A binder for this site on a DNA-binding NarL/FixJ family response regulator from Armatimonas faces a mixed chemical problem. It has to cover exposed leucines on a helix while accommodating the polar and charged groups around them, which are costly to take out of water without a partner. The binder here is a nanobody (VHH). Every structure and binding outcome below is a computed prediction, and none has been measured.

Target sequence: MSTQPNRITTSCPLTPALKNLLETAVLLRTTNNKILADYLCVSEETVKSGFRRIGQQIQTHSRSETLLHALLQGWVVPPFEFRS

Starting nanobody: EVQLVESGGGVVQPGGSLRLSCAASGFTFRLNDMYWYRQAAGIERELIASISRDGTIHYVDSVKGRFTISRDNSENTMYLQMNSLRAEDTGLYYCAAIEEAGVVLSAYWGQGTLVTVSS

This is the structural model for those sequences.
């Protein structure tokens, strides 16, 4: 029996807090630390740490890559401009 | 309007090779990171390779050593050379980009090109 690959389909592997960070970035259409921190009522360091943890967990190398991946997997639903 | 158009897919036997192209227009290609994804039927989309605007490259472990991503900024085109193809590489391959202009993010992806690896 082969090793289980990355087959998990529509299920988001992120904690609710990390998923909320991504949802907020999509809602506000930005990865800017200050904008996200102000909206979420957290520190800018909390935003920075959140993106670092997401990138480590899903093996992405930038915030833009992280958002693109989440959108393409359907983990977050964009308002309009993020769909082709 | 932004367009990403993939080509080069086809049917190939295990161990064979294919070269995919992604022709981009409608945005400043040279300034954007570019990505290859694939999707087999019934499973989630998989990011398989990326190439940043500065040339930094990443691959998922399952394709490392077999696939090579590259870009030609003068042709606004990204490539994926796929060697030593396996049945599990079968799927729809598409390129994607995400562009940030000021505080606005925009994501783009093409319709894909089908790669079938079968004996």
């Amino acid at each position: 029996m082969s090793t289980q690959p990355n087959r998990i389909t529509t299920s988001c592997p992120l904690t609710p807090a990390l998923k909320n960070l991504l949802e907020t970035a999509v809602l506000l259409r930005t990865t800017n630390n200050k904008i996200l921190a102000d909206y979420l009522c957290v520190s800018e360091e909390t935003v920075k740490s959140g993106f670092r943890r997401i990138g480590q967990q899903i093996q992405t190398h930038s915030r833009s890559e992280t958002l693109l991946h989440a959108l393409l997997q359907g983990w977050v639903v964009p308002p309009f401009e993020f769909r082709s | 309007e932004v367009q990403l158009v993939e080509s080069g897919g086809g049917v190939v036997q295990p161990g064979g090779s294919l070269r995919l192209s992604c022709a981009a227009s409608g945005f400043t290609f040279r300034l954007n990171d570019m990505y290859w994804y694939r999707q087999a039927a019934g499973i989630e989309r998989e990011l398989i390779a990326s190439i940043s605007r500065d040339g930094t490259i990443h691959y998922v472990d399952s394709v490392k050593g077999r696939f090579t991503i590259s870009r030609d900024n003068s042709e606004n085109t990204m490539y994926l050379q796929m060697n030593s193809l396996r049945a599990e590489d079968t799927g729809l391959y598409y390129c994607a980009a995400i562009e940030e202009a000021g505080v606005v993010l925009s994501a783009y992806w093409g319709q894909g090109t089908l790669v079938t690896v079968s004996s």

Numbering runs sequentially along each chain, not by an antibody scheme. At the start, the nanobody's Y35, A96 and I98 gather around target L68, while framework residues Y37, R45, Y94 and W109 surround target L72. The CDR3 loop reaches a target loop at R29 and T30. Each variant is made from, and compared with, the current lead, the best design so far.

## Variant 1

A107->F, in CDR3, gives higher predicted affinity. The alanine only grazes the target, whereas phenylalanine lies against target L67, L68 and L71, probably burying hydrophobic surface that a methyl group leaves exposed. Nearby, binder E100 gains a hydrogen bond to target S64, and binder V104 meets target R29. This variant becomes the current lead.

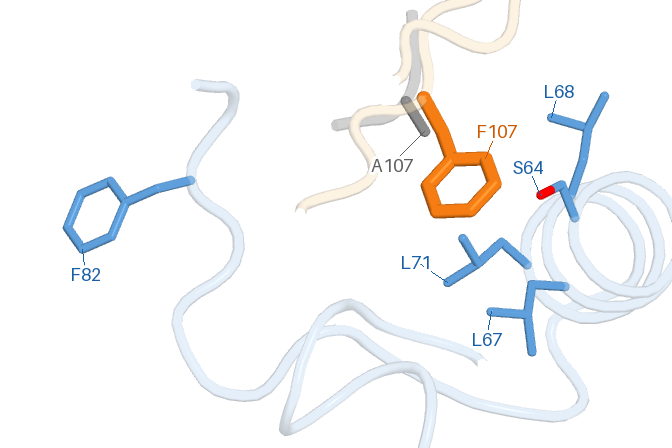
A107->F, with the old side chain in gray, the new one in orange, and target S64, L67, L68, L71 and F82 in blue. The close-ups each come from a single predicted structure, whose polar contacts are dashed; the text counts only contacts that most of the models share.

## Variant 2

With E100->Y + F107->I, predicted affinity is much lower, and no reliable binding arrangement emerges. The edits remove both the carboxylate that bonds to target S64 and the ring that covers the target leucines. Either loss could be responsible.

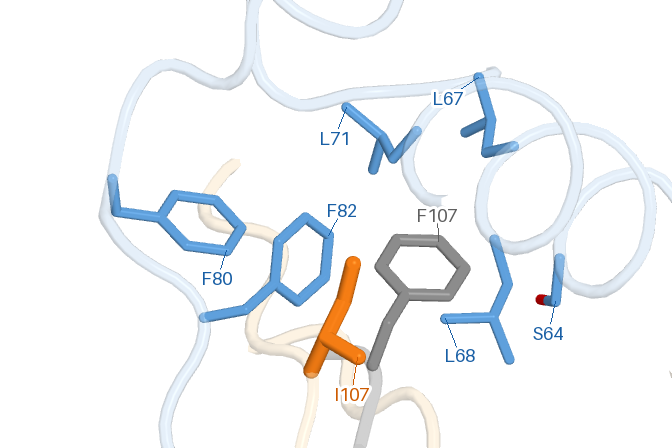
F107->I beside target S64, L67, L68, L71, F80 and F82.

## Variant 3

L105->F + F107->Y lowers predicted affinity. In CDR3, F105 extends its packing to target T31 but loses the backbone-to-backbone hydrogen bond with target R29. Of the three target leucines, Y107 keeps only L71. Both changes look costly, and the pair cannot separate them.

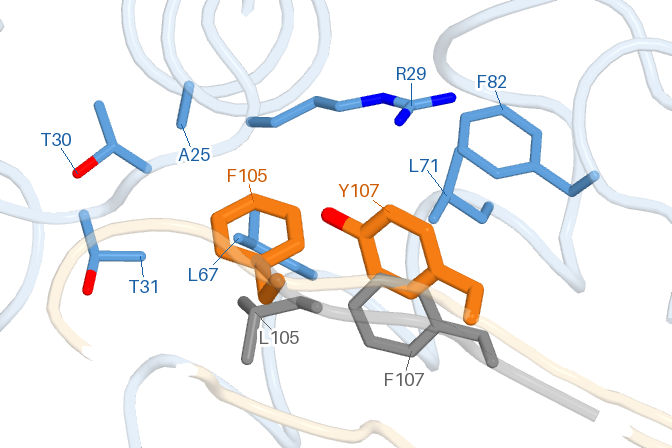
L105->F + F107->Y near target R29, T30, T31, L67, L71 and F82.

## Variant 4

Y108->T leaves predicted affinity much lower. Binder Y108 has no consistent contact with the target, yet without it the complex cannot be modelled with confidence. Contacts do not explain this, though the ring may support the shape of CDR3.

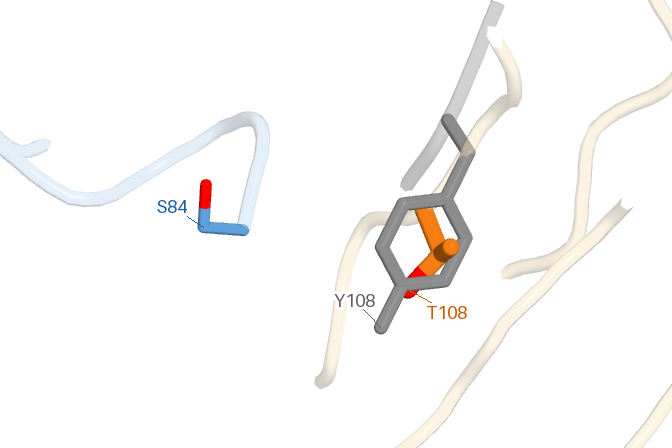
Y108->T with target S84.

## Variant 5

For H58->S + I98->E, predicted affinity is much lower, with no dependable placement of the nanobody. In the current lead, H58 of CDR2 rests on target H61, and I98 of CDR3 on target S64 and L68. A charge beside that leucine is plausibly unfavorable, but losing the histidine may also matter.

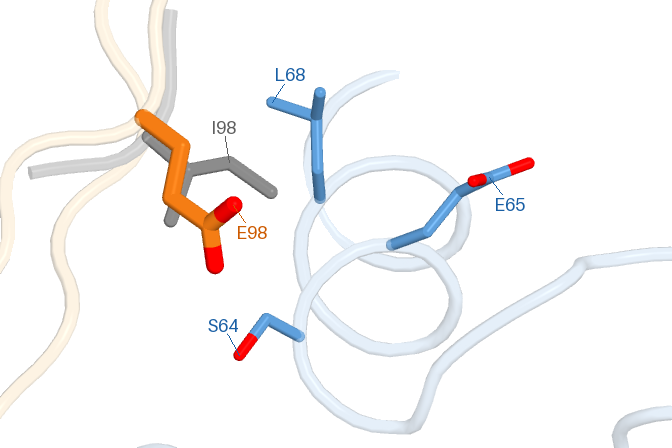
I98->E, laid onto the current lead's pose, with target S64, E65 and L68.

## Variant 6

Y108->H results in lower predicted affinity. Neither residue holds a steady contact with the target, but neighboring binder F107 loses its packing against target L68. This suggests that position 108 acts indirectly, by helping to position the loop.

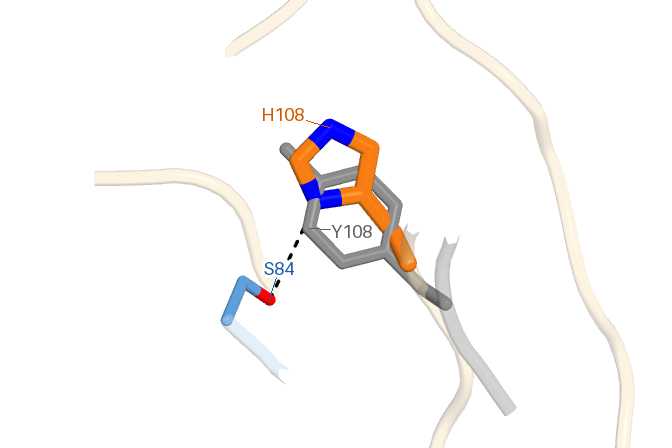
Y108->H with target S84.

## Variant 7

After I98->R + L105->Q, predicted affinity is much lower and the binding geometry is uncertain. Two hydrophobic side chains give way to a charged one and a polar one. Arginine may suit target L68 poorly, although its effect is not isolated.

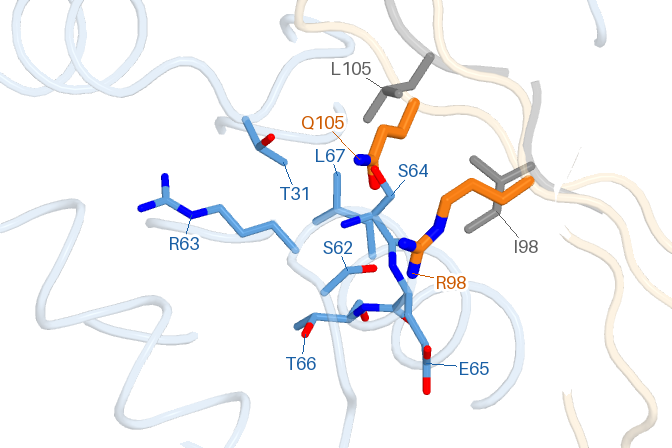
I98->R + L105->Q, laid onto the current lead's pose, with target T31 and S62 through L67.

## Variant 8

L105->S leaves predicted affinity about the same. Serine gives up packing on target R29 and T30, keeps the backbone bond with R29, and adds a hydrogen bond to target S64. Elsewhere, binder Y35 gains a hydrogen bond to target E65, while binder V104 leaves R29. Gains and losses seem to balance, so the leucine side chain appears dispensable. The current lead still keeps L105.

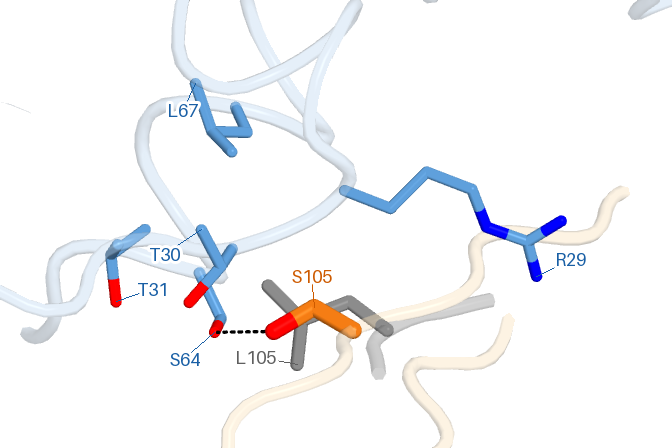
L105->S among target R29, T30, T31, S64 and L67.

## Variant 9

F107->Y, now on its own, gives lower predicted affinity. Tyrosine still covers target L67, L68 and L71 and even adds F82, so lost packing is not the explanation. One possibility is that its hydroxyl pays a penalty for leaving water in such nonpolar surroundings.

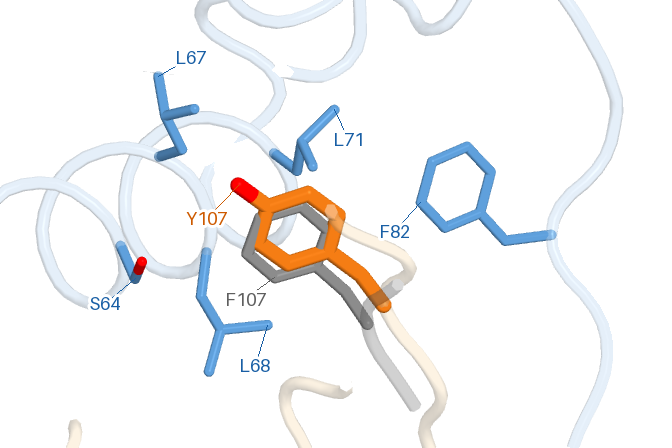
F107->Y beside target S64, L67, L68, L71 and F82.

## Variant 10

With A101->I, predicted affinity is higher. This CDR3 position makes no stable target contact before or after, so the effect is probably indirect. Binder L105 now meets target S64 and binder F107 reaches target F82, while binder E100 loses its hydrogen bond to S64. I101 joins F107 in the current lead.

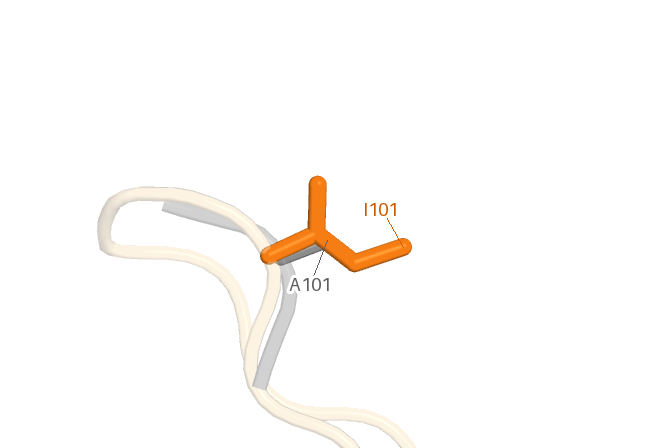
A101->I, with no target residue close enough to be drawn.

## Variant 11

I98->L + V104->W makes predicted affinity much lower, and no convincing complex forms. Leucine preserves hydrophobicity but changes the branching of a side chain that sat against target S64 and L68. Tryptophan adds considerable bulk where valine touched target R29. Either could spoil the fit.

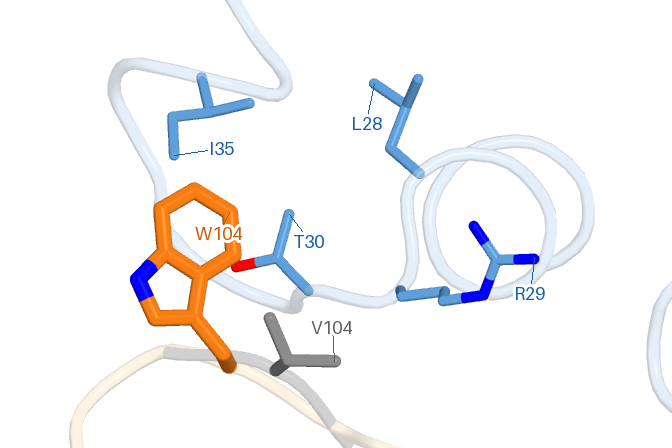
V104->W near target L28, R29, T30 and I35.

## Variant 12

I98->V + S106->N brings higher predicted affinity. The smaller V98 still contacts target S64 and L68, and N106 hydrogen-bonds to target R29 as serine did. Framework residues E44 and W109 gain packing on target T10 and L68, respectively. Binder L105 loses its S64 contact and a hydrogen bond to R29, though the bond between their backbones remains. The nanobody may seat better overall, but neither edit can be credited alone. Both are carried forward.

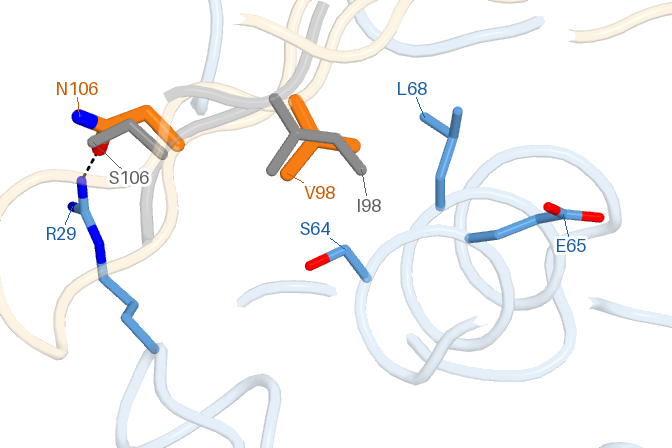
I98->V + S106->N with target R29, S64, E65 and L68.

## Variant 13

For L105->Y + Y108->H, predicted affinity is lower. Y105 keeps the backbone bond, lies against target R29, T30, T31 and S64, and hydrogen-bonds to T31. H108 loses the tyrosine's glancing contact with target R83. Since Y108->H was unfavorable alone, it may contribute here, and the extra contacts at 105 do not rescue the pair.

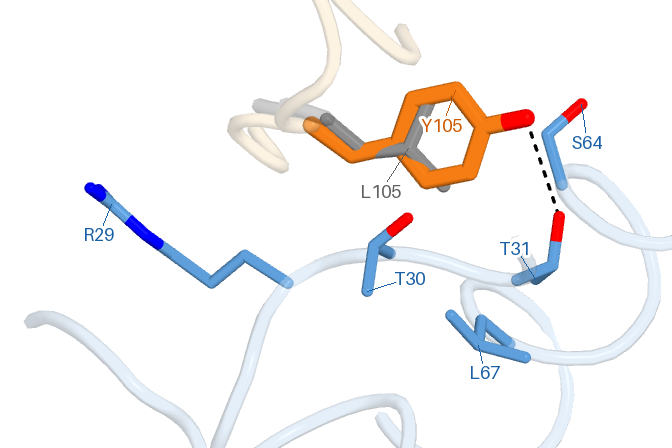
L105->Y among target R29, T30, T31, S64 and L67.

## Variant 14

Y35->R + F107->V gives much lower predicted affinity, with no trustworthy model of the complex. Both original rings touch target L68, with Y35 of CDR1 also meeting target E65. Arginine could in principle pair with that glutamate, but removing both rings probably sacrifices too much hydrophobic cover.

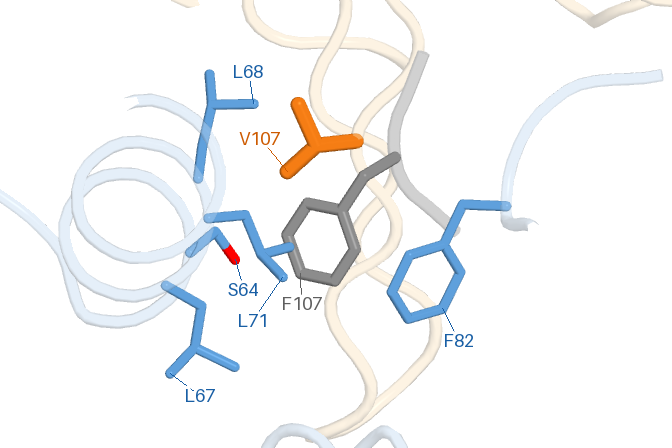
F107->V, laid onto the current lead's pose, with target S64, L67, L68, L71 and F82.

## Variant 15

With L105->V + F107->L, predicted affinity is higher. V105 preserves the backbone bond with target R29, and L107 holds target L67 and L68 while releasing L71 and F82. Binder E100 regains its hydrogen bond to target S64, and binder V103 meets target N32, although binder L47 leaves target E65. The smaller pair may let CDR3 settle more comfortably. Both edits enter the current lead.

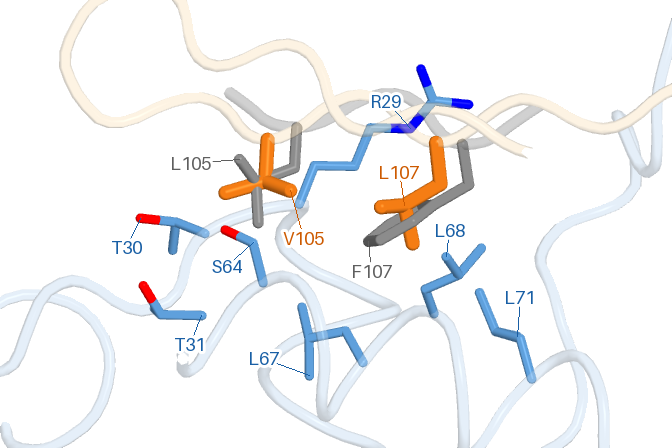
L105->V + F107->L with target R29, T30, T31, S64, L67, L68 and L71.

## Variant 16

V105->L restores the earlier residue, and predicted affinity is much lower. The backbone bond with target R29 survives, and binder L107 even gains target L71, so contacts do not account for the drop. This single edit does show that valine matters when 107 is leucine, which suggests that F107->L alone did not supply the previous gain.

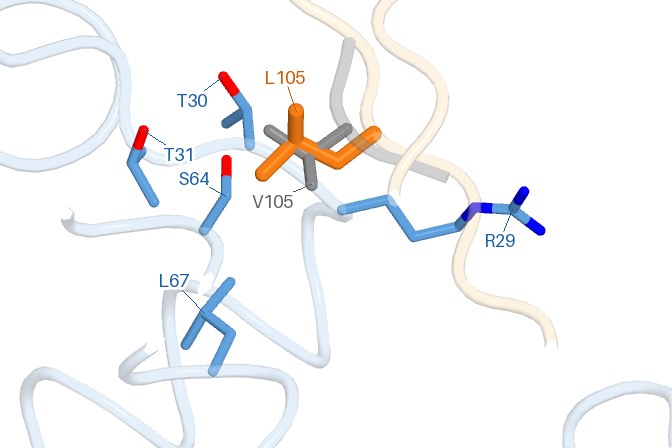
V105->L among target R29, T30, T31, S64 and L67.

## Variant 17

V105->R sends predicted affinity much lower, and the nanobody has no well-defined position on the target. Valine's backbone was bonded to target R29, so a long, positive side chain here might crowd that loop or be repelled by its arginine.

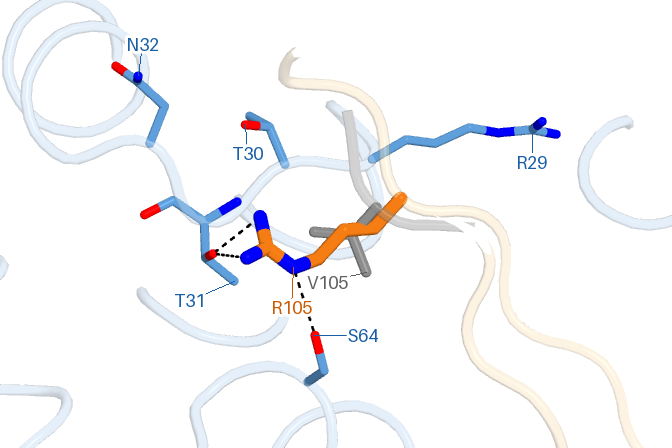
V105->R near target R29, T30, T31, N32 and S64.

## Variant 18

Y35->F + L107->I yields lower predicted affinity. F35 retains target E65 and L68 and adds S64, while I107 keeps L68 but trades target L67 for F82. The nanobody shifts, and binder D33 gains a hydrogen bond to S64. However, the bonds from binder Y37 to target H69 and from binder R45 to the backbone of target L72 disappear. These framework losses may explain the result, though neither edit can be singled out.

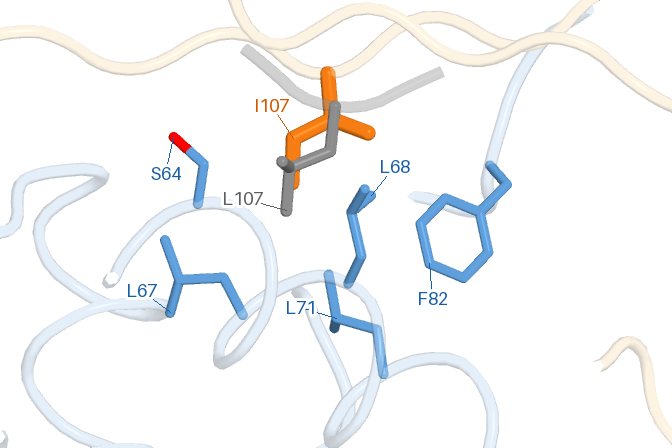
L107->I beside target S64, L67, L68, L71 and F82.

## What this target wants

The best design is variant 15, which differs from the start by I98->V + A101->I + L105->V + S106->N + A107->L. Its predicted affinity is much higher than the starting nanobody's, and its interface is modelled with moderate confidence.

Final sequence: EVQLVESGGGVVQPGGSLRLSCAASGFTFRLNDMYWYRQAAGIERELIASISRDGTIHYVDSVKGRFTISRDNSENTMYLQMNSLRAEDTGLYYCAAVEEIGVVVNLYWGQGTLVTVSS

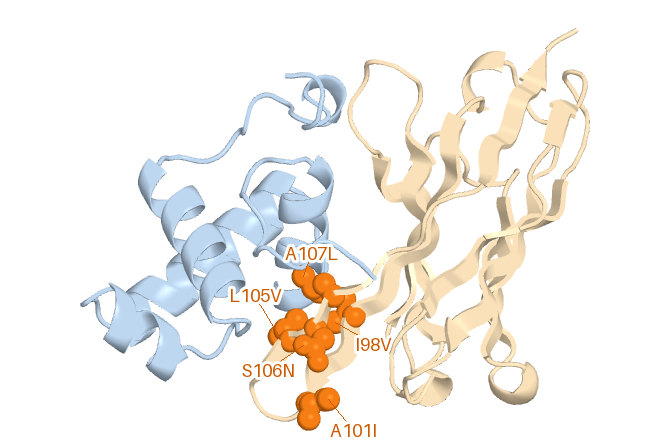
The whole final complex, with the target in pale blue, the binder in pale orange and side chains that differ from the start as orange spheres.

The predictions favor hydrophobic cover for the target's helical leucines. Binder Y35, A96, V98, L107 and W109 surround target L68, while binder Y37 and R45 cover target L72 and add hydrogen bonds. Position 107 does well with phenylalanine, or with leucine alongside V105. Position 98 does well with a beta-branched hydrophobic residue, isoleucine or valine.

At the polar edge, the favored design pairs the backbone of binder 105 with target R29 and bonds binder E100 to target S64. Compact valine is preferred at 105 in the final setting. Isoleucine at 101 and tyrosine at 108 are also favored, despite little direct contact.

The predictions argue against tyrosine at 107, threonine or histidine at 108, and leucine or arginine at 105 once L107 is present. Charges at 35 or 98, tryptophan at 104 and beta-branched residues at 107 also look risky, although they appear only in paired edits. Extra contacts alone are a poor guide here, since several variants add them and still have lower predicted affinity.